# Nanobody mutations at a hydrophobic, acid-edged site on a DUF2007 protein

The site on this DUF2007 domain-containing protein from Pseudomonadota asks a binder to cover nonpolar surface while accommodating the charges beside it. A target helix exposes valine, phenylalanine, alanine and leucine side chains. Nearby lie carboxylates and backbone groups, which are costly to remove from water unless they find polar partners.

The binder is a nanobody (VHH). All structures and binding effects described here are computed predictions, not measurements. Residues are numbered sequentially along each chain rather than by an antibody scheme.

Target sequence: MRVVLTSNNLVQLSFLTALLADAGIEAIVLDTHTSIAEGSAGAIPRRLMVESDDFDRACAVLRDAGEL

Starting nanobody: QVQLQESGGGLVQPGGSLRLSCAASGGTLSDGTTSWVRQAPGEGREWVSSILKNGDRTVYADSVKGRFTIARDNVKNTLYLLMDSLKSDDTAVYYCAKGEPIGYEPREFHWGQGTQVTVSS

Folding the sequences together gives this model.
Amino acid sequence: MRVVLTSNNLVQLSFLTALLADAGIEAIVLDTHTSIAEGSAGAIPRRLMVESDDFDRACAVLRDAGEL
Amino acid sequence: QVQLQESGGGLVQPGGSLRLSCAASGGTLSDGTTSWVRQAPGEGREWVSSILKNGDRTVYADSVKGRFTIARDNVKNTLYLLMDSLKSDDTAVYYCAKGEPIGYEPREFHWGQGTQVTVSS
């Protein structure tokens, strides 16, 4: 899995996940650090990740959309 | 810079239809991704749908796919959301949002004031 971008904007992450899914690319969202979640879960940056084989395609999709 | 004004909300019965409009001024909608986002009472914001800058790509949240249609009229500088088969879960304030053009930082959505949609029997 490789990181395509980080964001704390859940609306953006939902949009980007759906955009990648429409292109046939599965993506997952992971938290950056679990110990920080104890105090500020909503402020913790999240990672949008794809399989390494999908990385170049995912970046191209997002760049074409103006999101990278 | 861009200013967004939503309209077309209202009270509708389940199974009904509604068309939302978002008029833009002070900027152009077609040079970036434009989106509908909703917020139900006591909930966080939920992304609904987007239309990309080139207009040939539309993306929908699974919860609205097949029922909602996003469209943008670049001549009128207006974004639309056509909502069919409305359900009580669609009750929310609907916001129009625009992302910044490529190269501008930080990349942020611009938001309107919202229009209320209420689906109730």
């Amino acid at each position: 899995m490789r990181v395509v971008l980080t964001s704390n904007n859940l609306v953006q992450l939902s949009f980007l996940t759906a955009l990648l899914a429409d292109a046939g690319i599965e993506a997952i969202v992971l938290d950056t650090h679990t110990s920080i979640a104890e105090g500020s879960a909503g402020a913790i940056p999240r990672r949008l990740m794809v399989e390494s084989d999908d990385f170049d395609r995912a970046c191209a999709v997002l760049r074409d959309a103006g999101e990278l | 810079q861009v200013q967004l004004q939503e309209s077309g909300g209202g009270l509708v019965q389940p199974g009904g239809s509604l068309r939302l409009s978002c008029a833009a001024s002070g900027g152009t909608l077609s040079d970036g991704t434009t989106s509908w986002v909703r917020q139900a009472p006591g909930e966080g914001r939920e992304w609904v749908s987007s239309i990309l800058k080139n207009g040939d790509r539309t993306v929908y949240a699974d919860s609205v796919k097949g029922r909602f249609t996003i469209a943008r009229d670049n001549v009128k500088n207006t974004l639309y959301l056509l909502m069919d088969s409305l359900k009580s879960d669609d009750t929310a304030v609907y916001y129009c949002a625009k992302g910044e053009p490529i190269g501008y930082e930080p990349r942020e959505f611009h938001w309107g004031q919202g229009t209320q949609v209420t689906v109730s029997s």

In the starting model, binder residues T33, W47, S50, L52 and V59 surround target F15, while framework residues V37 and W47 cover target V11. Each candidate is made from, and compared with, the best design so far, called the parent.

## S50Y, R107F and F109S

The combination of S50Y, R107F and F109S is predicted to be strongly deleterious. In the parent, S50 in CDR2 lies against target F15. In CDR3, F109 rests on target Q12, and R107 has no consistent partner. The candidate cannot be placed reliably on the target, so its contacts are unknown. Tyrosine may crowd F15, or serine may leave Q12 uncovered, but these effects cannot be separated. The parent is retained.

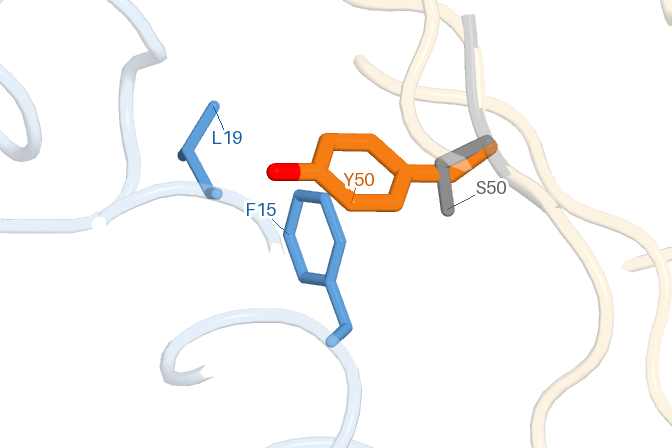
S50Y near target F15 and L19, with the candidate laid onto the parent's pose; close-ups show the old side chain in gray, the new one in orange and target residues in blue. Here and below, any dashes link polar atoms that lie close in one sampled model; the description keeps to bonds found in a majority of the models.

## R107S

On its own, R107S is predicted to be neutral. Neither arginine nor serine holds a steady contact with the target from this CDR3 position, which probably explains why losing a long, positive side chain matters so little. The mutation is not carried forward.

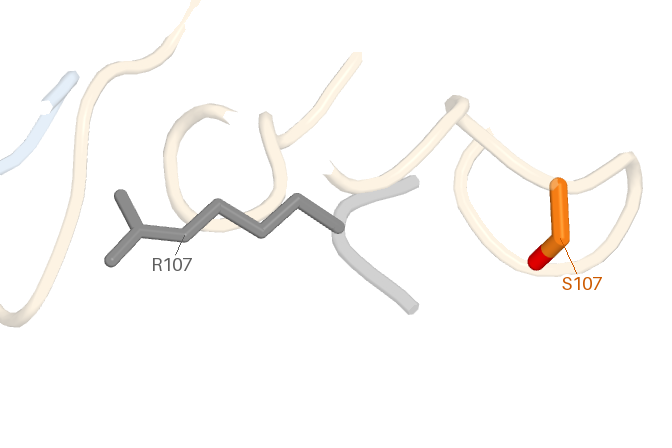
R107S, with the parent laid onto the candidate's pose and no target residue close enough to be drawn.

## R57K and V59E

Pairing R57K with V59E in CDR2 gives a strongly deleterious prediction. The parent's R57 only grazes target L19, V61 and D64, whereas V59 sits on target F15 and L19. No dependable binding mode emerges for the candidate. Lysine preserves the charge at 57, so glutamate is the likelier cause: it would bring a carboxylate onto nonpolar surface near target D22. Neither mutation is kept.

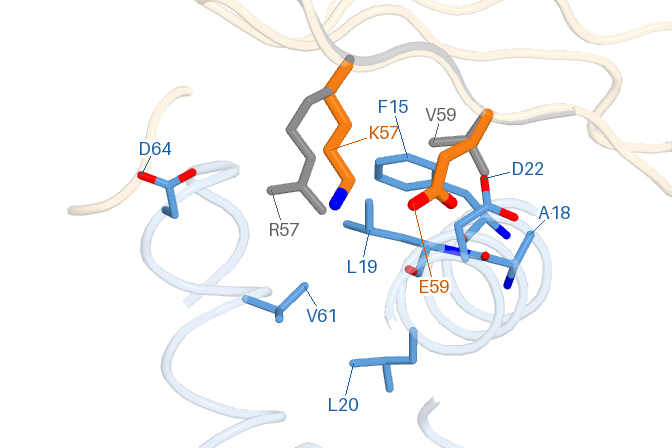
V59E and R57K laid onto the parent's pose, with target residues including F15, L19, D22 and D64.

## T33R, R57D and R107E

Together, T33R, R57D and R107E are predicted to be deleterious. T33 in CDR1 touches target F15 and hydrogen-bonds to target E67, while the parent's R57 and R107 make little or no contact. The candidate's placement is uncertain. Arginine may be too long for position 33, and the two charge reversals may be repelled by the acidic site. The parent stands.

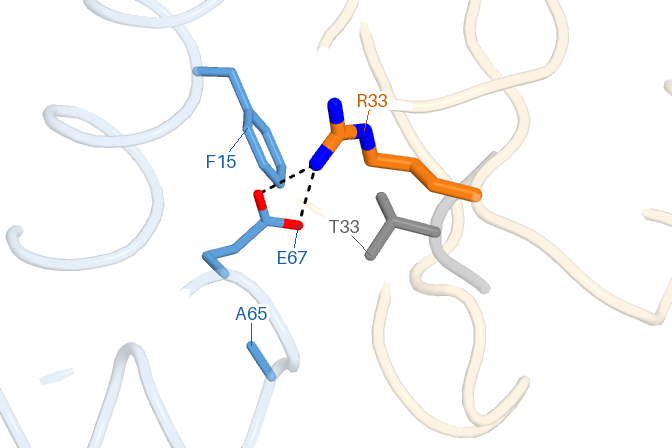
T33R beside target F15, A65 and E67.

## V59W, I102R and R107Q

A deleterious effect is predicted for V59W with I102R and R107Q. Of the residues replaced, only V59 is well engaged, against target F15 and L19; I102 in CDR3 just brushes target G66. The modelled candidate does not settle into a clear orientation. Tryptophan might be too bulky at 59, or arginine poorly suited to 102, but the contacts cannot decide this. The set is dropped.

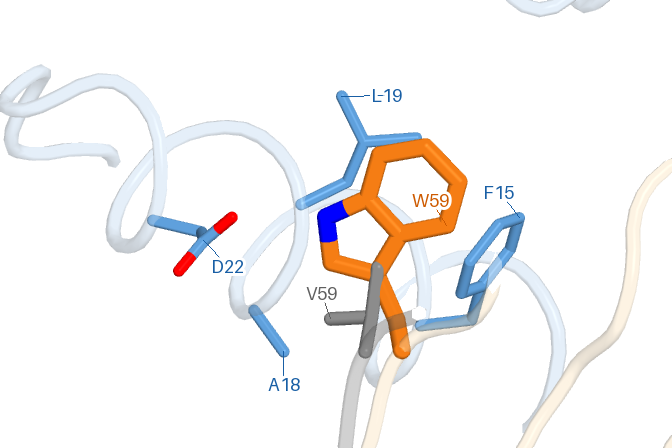
V59W with target F15, A18, L19 and D22.

## I102V and F109W

The CDR3 mutations I102V and F109W are predicted to be beneficial. Where I102 only skims target G66, the smaller V102 lies against target G66, E67 and L68. W109 keeps the contact that phenylalanine makes with target Q12 and also reaches target V11. Elsewhere, binder L52 loses contact with target L19.

The larger indole plausibly covers more of the helix, while valine may let CDR3 sit closer to the target's C-terminal tail. Neither mutation is tested alone, so the gain belongs to the pair. This candidate becomes the parent.

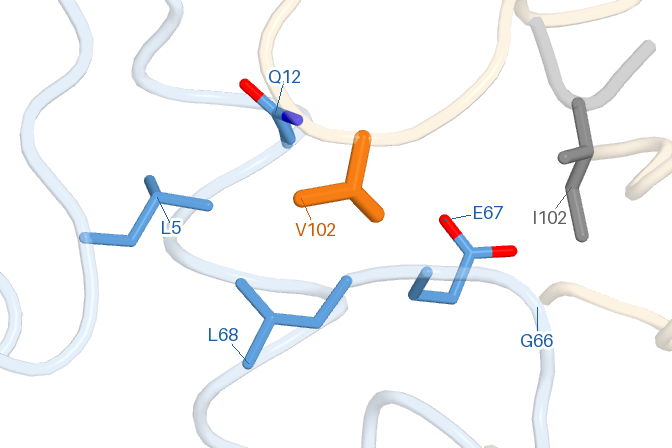
I102V, with the previous parent laid onto the new pose and target residues including G66, E67 and L68.

## S50D, V59Y and P106H

Introducing S50D, V59Y and P106H is predicted to be highly deleterious. In the parent, S50 contacts target F15, V59 contacts target F15, A18 and L19, and P106 in CDR3 has no regular partner. The candidate yields no trustworthy complex. Burying aspartate against a phenyl ring would carry a large desolvation cost, a reasonable explanation, although the other mutations may contribute. The parent is unchanged.

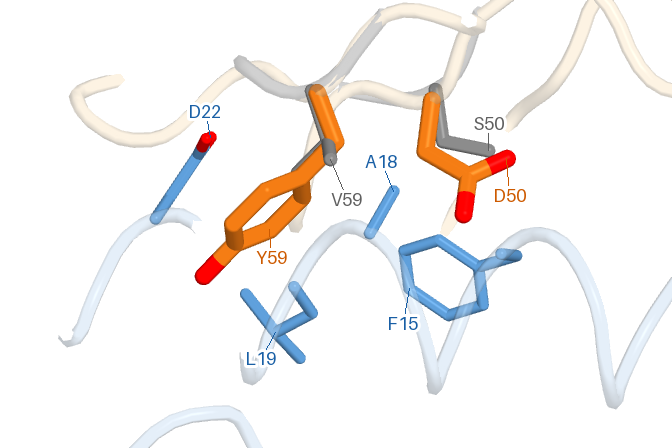
V59Y and S50D laid onto the parent's pose, near target F15, A18, L19 and D22.

## L52Y and V102R

For L52Y with V102R, the prediction is strongly deleterious. The parent's L52 touches target F15 and A65, and V102 lies along the target's tail. The candidate's position on the target is unresolved. Both mutations put larger, more polar groups where aliphatic side chains already fit, so crowding is plausible. Arginine at 102 again appears in an unfavorable combination, though never alone. Both mutations are discarded.

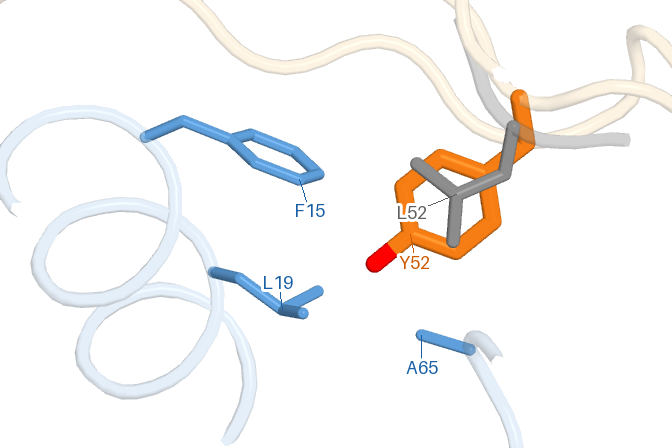
L52Y among target F15, L19 and A65.

## T33K and S50I

The candidate carrying T33K and S50I is predicted to suffer a strongly deleterious change. Both original side chains border target F15, and T33 also hydrogen-bonds to target E67. The new complex is too uncertain to assign contacts. Lysine could in principle pair with E67, and isoleucine suits an aromatic neighbor, but the space around F15 may not admit these larger residues. Neither is adopted.

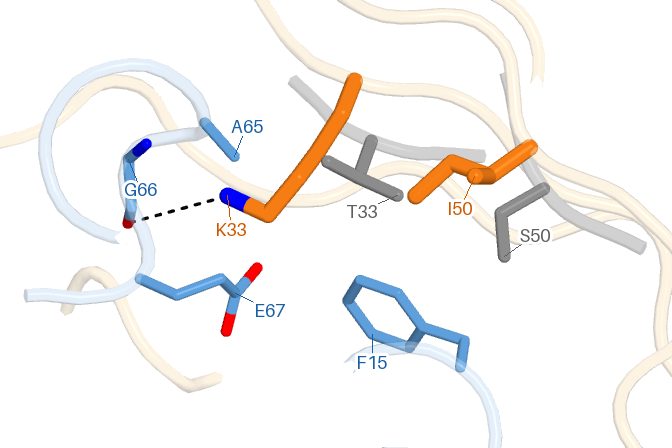
T33K and S50I with target F15, A65, G66 and E67.

## P106Y

The single mutation P106Y is predicted to be deleterious. Proline makes no lasting contact with the target, and tyrosine gains only a marginal one with target T6, so the contacts do not explain the loss. Proline restricts the backbone and may help hold CDR3 in a useful shape. P106 stays.

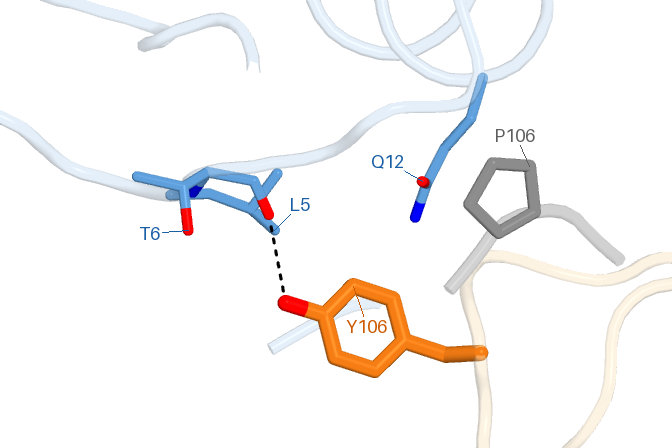
P106Y near target L5, T6 and Q12, with the parent laid onto the candidate's pose.

## T33N

The single mutation T33N is predicted to be strongly beneficial. Asparagine gives up threonine's contact with target F15, keeps a hydrogen bond to target E67, and adds one to the backbone of target A65. Its amide extends farther than the threonine hydroxyl and can donate hydrogen bonds in two directions. That geometry appears to suit the end of a target helix, where backbone carbonyls often lack partners. T33N joins I102V and F109W in the new parent.

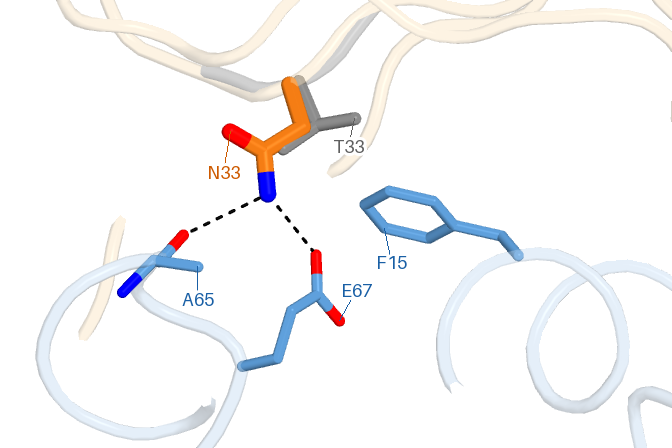
T33N beside target F15, A65 and E67.

## G32S, V59F and E105G

Taken together, G32S, V59F and E105G are predicted to be neutral. Positions 32 in CDR1 and 105 in CDR3 have no stable target contact before or after. V59 touches target A18 and L19 in this parent, whereas F59 touches target F15, L19 and D22. Binder R57 also gains a salt bridge to D22. An aromatic ring thus seems to fit at 59, but the contacts do not show why there is no net gain. The parent is retained.

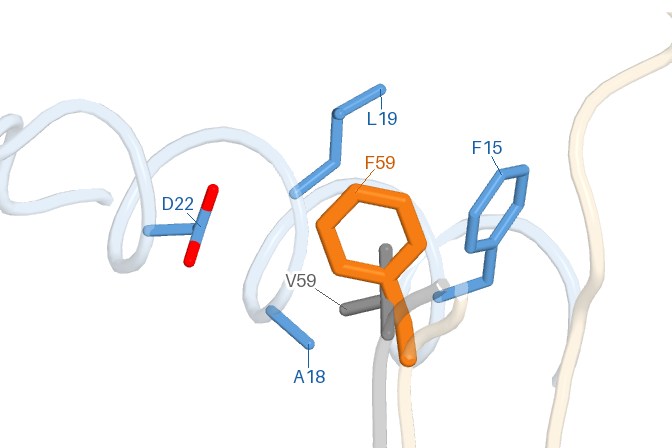
V59F with target F15, A18, L19 and D22.

## N33K

A strongly deleterious effect is predicted for N33K. Lysine forms a salt bridge with target E67 and touches target F15, but the hydrogen bond to the target A65 backbone disappears. The nanobody also shifts: its V59 gains contact with target F15, and its W109 leaves target Q12. The likely reading is that length and hydrogen-bond geometry matter more at 33 than complementary charge. N33 is kept.

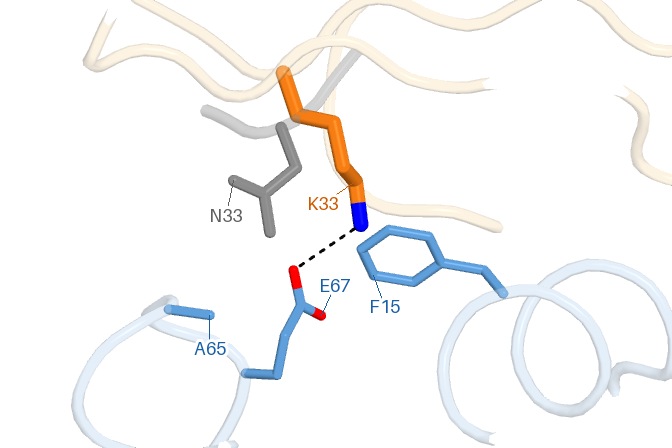
N33K beside target F15, A65 and E67.

## S50G, R107Y and W109M

S50G, R107Y and W109M are jointly predicted to be highly deleterious. Glycine retains only a trace of serine's contact with target F15, and methionine holds target V11 but loses Q12. Y107 lies against target N9 and Q12, whereas R107 in this parent grazes target G66 and E67. Elsewhere, binder L52 gains target L19, binder V59 gains target F15, and binder R57 forms a salt bridge with target D22.

These additions may fail to offset poorer packing at 50 and 109, and glycine may also loosen the backbone, though no single cause is isolated. The candidate is set aside.

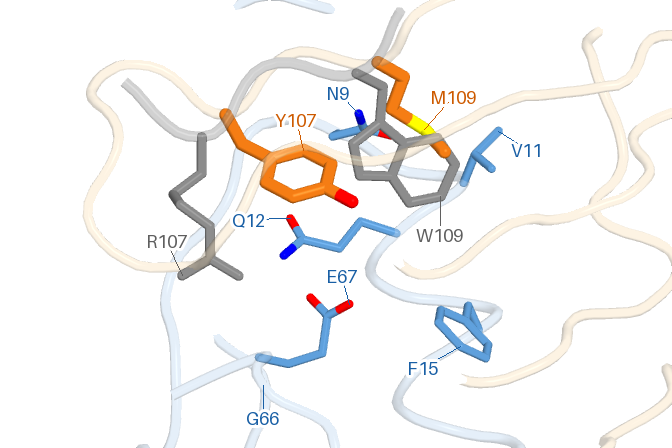
R107Y and W109M with target residues including N9, V11, Q12 and E67.

## K53Y, R57K and V59Y

In CDR2, the set K53Y, R57K and V59Y is predicted to be beneficial. K53 only skims target D64, A65 and G66, while Y53 hydrogen-bonds to the D64 backbone and rests on A65. The salt bridge from position 57 moves from target D64 to target D22. Y59 covers target F15, L19 and D22, in place of valine's contacts with A18 and L19.

Tyrosine combines a broad ring with a polar tip, which plausibly suits the border between nonpolar and acidic surface. No mutation can be credited individually. R57K and V59Y each appear earlier in deleterious combinations, which suggests that their companions or their parent accounted for those results. All three are carried forward.

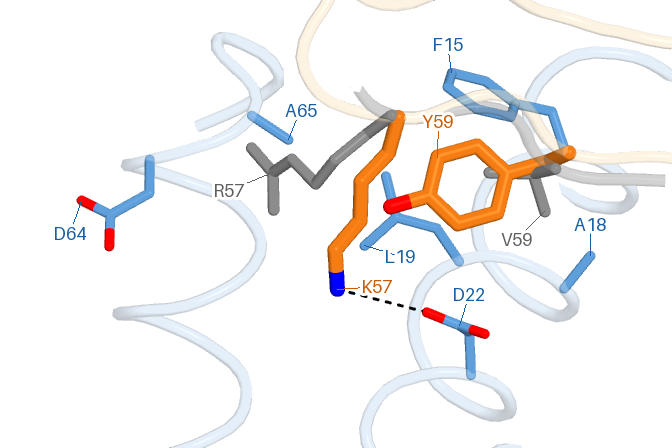
V59Y and R57K with target residues including F15, L19, D22 and D64.

## N33Y and S50A

Combining N33Y with S50A is predicted to be strongly deleterious. The parent's N33 hydrogen-bonds to target A65 and E67, and its S50 adjoins target F15. No reliable arrangement is found for the candidate. Tyrosine is probably too large to reproduce the amide's bonds, and losing the serine hydroxyl may add to the cost. The parent stands.

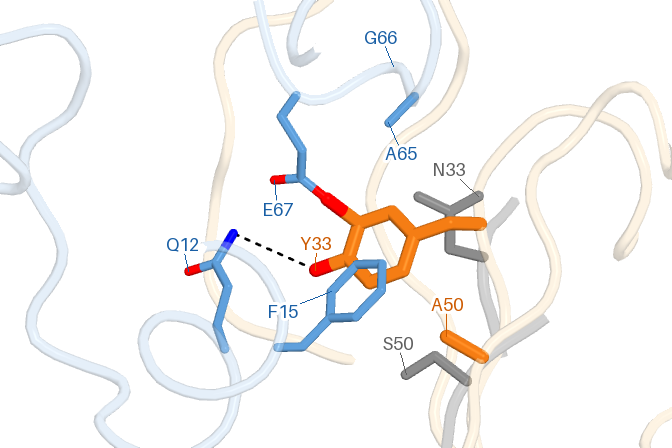
N33Y and S50A with target Q12, F15, A65, G66 and E67.

## T33N, K53Y, R57K, V59Y, I102V and F109W

The best design carries these six mutations. It is predicted to be far better than the starting nanobody, and its interface is modelled with confidence.

Final nanobody: QVQLQESGGGLVQPGGSLRLSCAASGGTLSDGNTSWVRQAPGEGREWVSSILYNGDKTYYADSVKGRFTIARDNVKNTLYLLMDSLKSDDTAVYYCAKGEPVGYEPREWHWGQGTQVTVSS

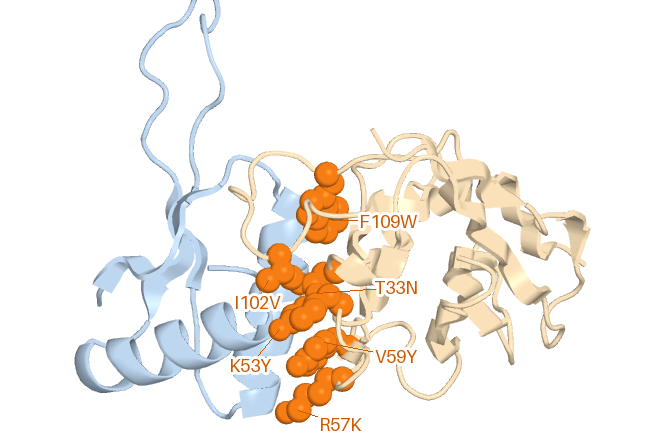
The whole final complex, with the target in pale blue, the binder in pale orange and side chains that differ from the start as orange spheres.

## What the target wants from a binder

The predictions favor nonpolar and aromatic cover along the target helix. Binder V37, W47, W109 and W111 gather around target V11, with W47 extending to target S14, F15 and A18, and W109 to target Q12. Binder Y59 covers target F15 and L19. The framework contacts are never mutated, so their importance is inferred from the model alone.

At the acidic edge, the predictions favor well-placed polar groups. The clearest case is asparagine at binder position 33, which links the target A65 backbone to E67. Tyrosine at 53, bonded to the target D64 backbone, and lysine at 57, paired with target D22, are supported as part of a group. Compact residues complete the modelled fit: binder S50 against target F15, L52 against A65, and V102 against G66.

The predictions disfavor lysine at 33, despite its salt bridge, and tyrosine in place of P106. With less certainty, because these mutations come in combinations, they also argue against other large residues at 33, any tested replacement of S50, acidic side chains facing target F15, arginine at 102 and nonaromatic residues at 109.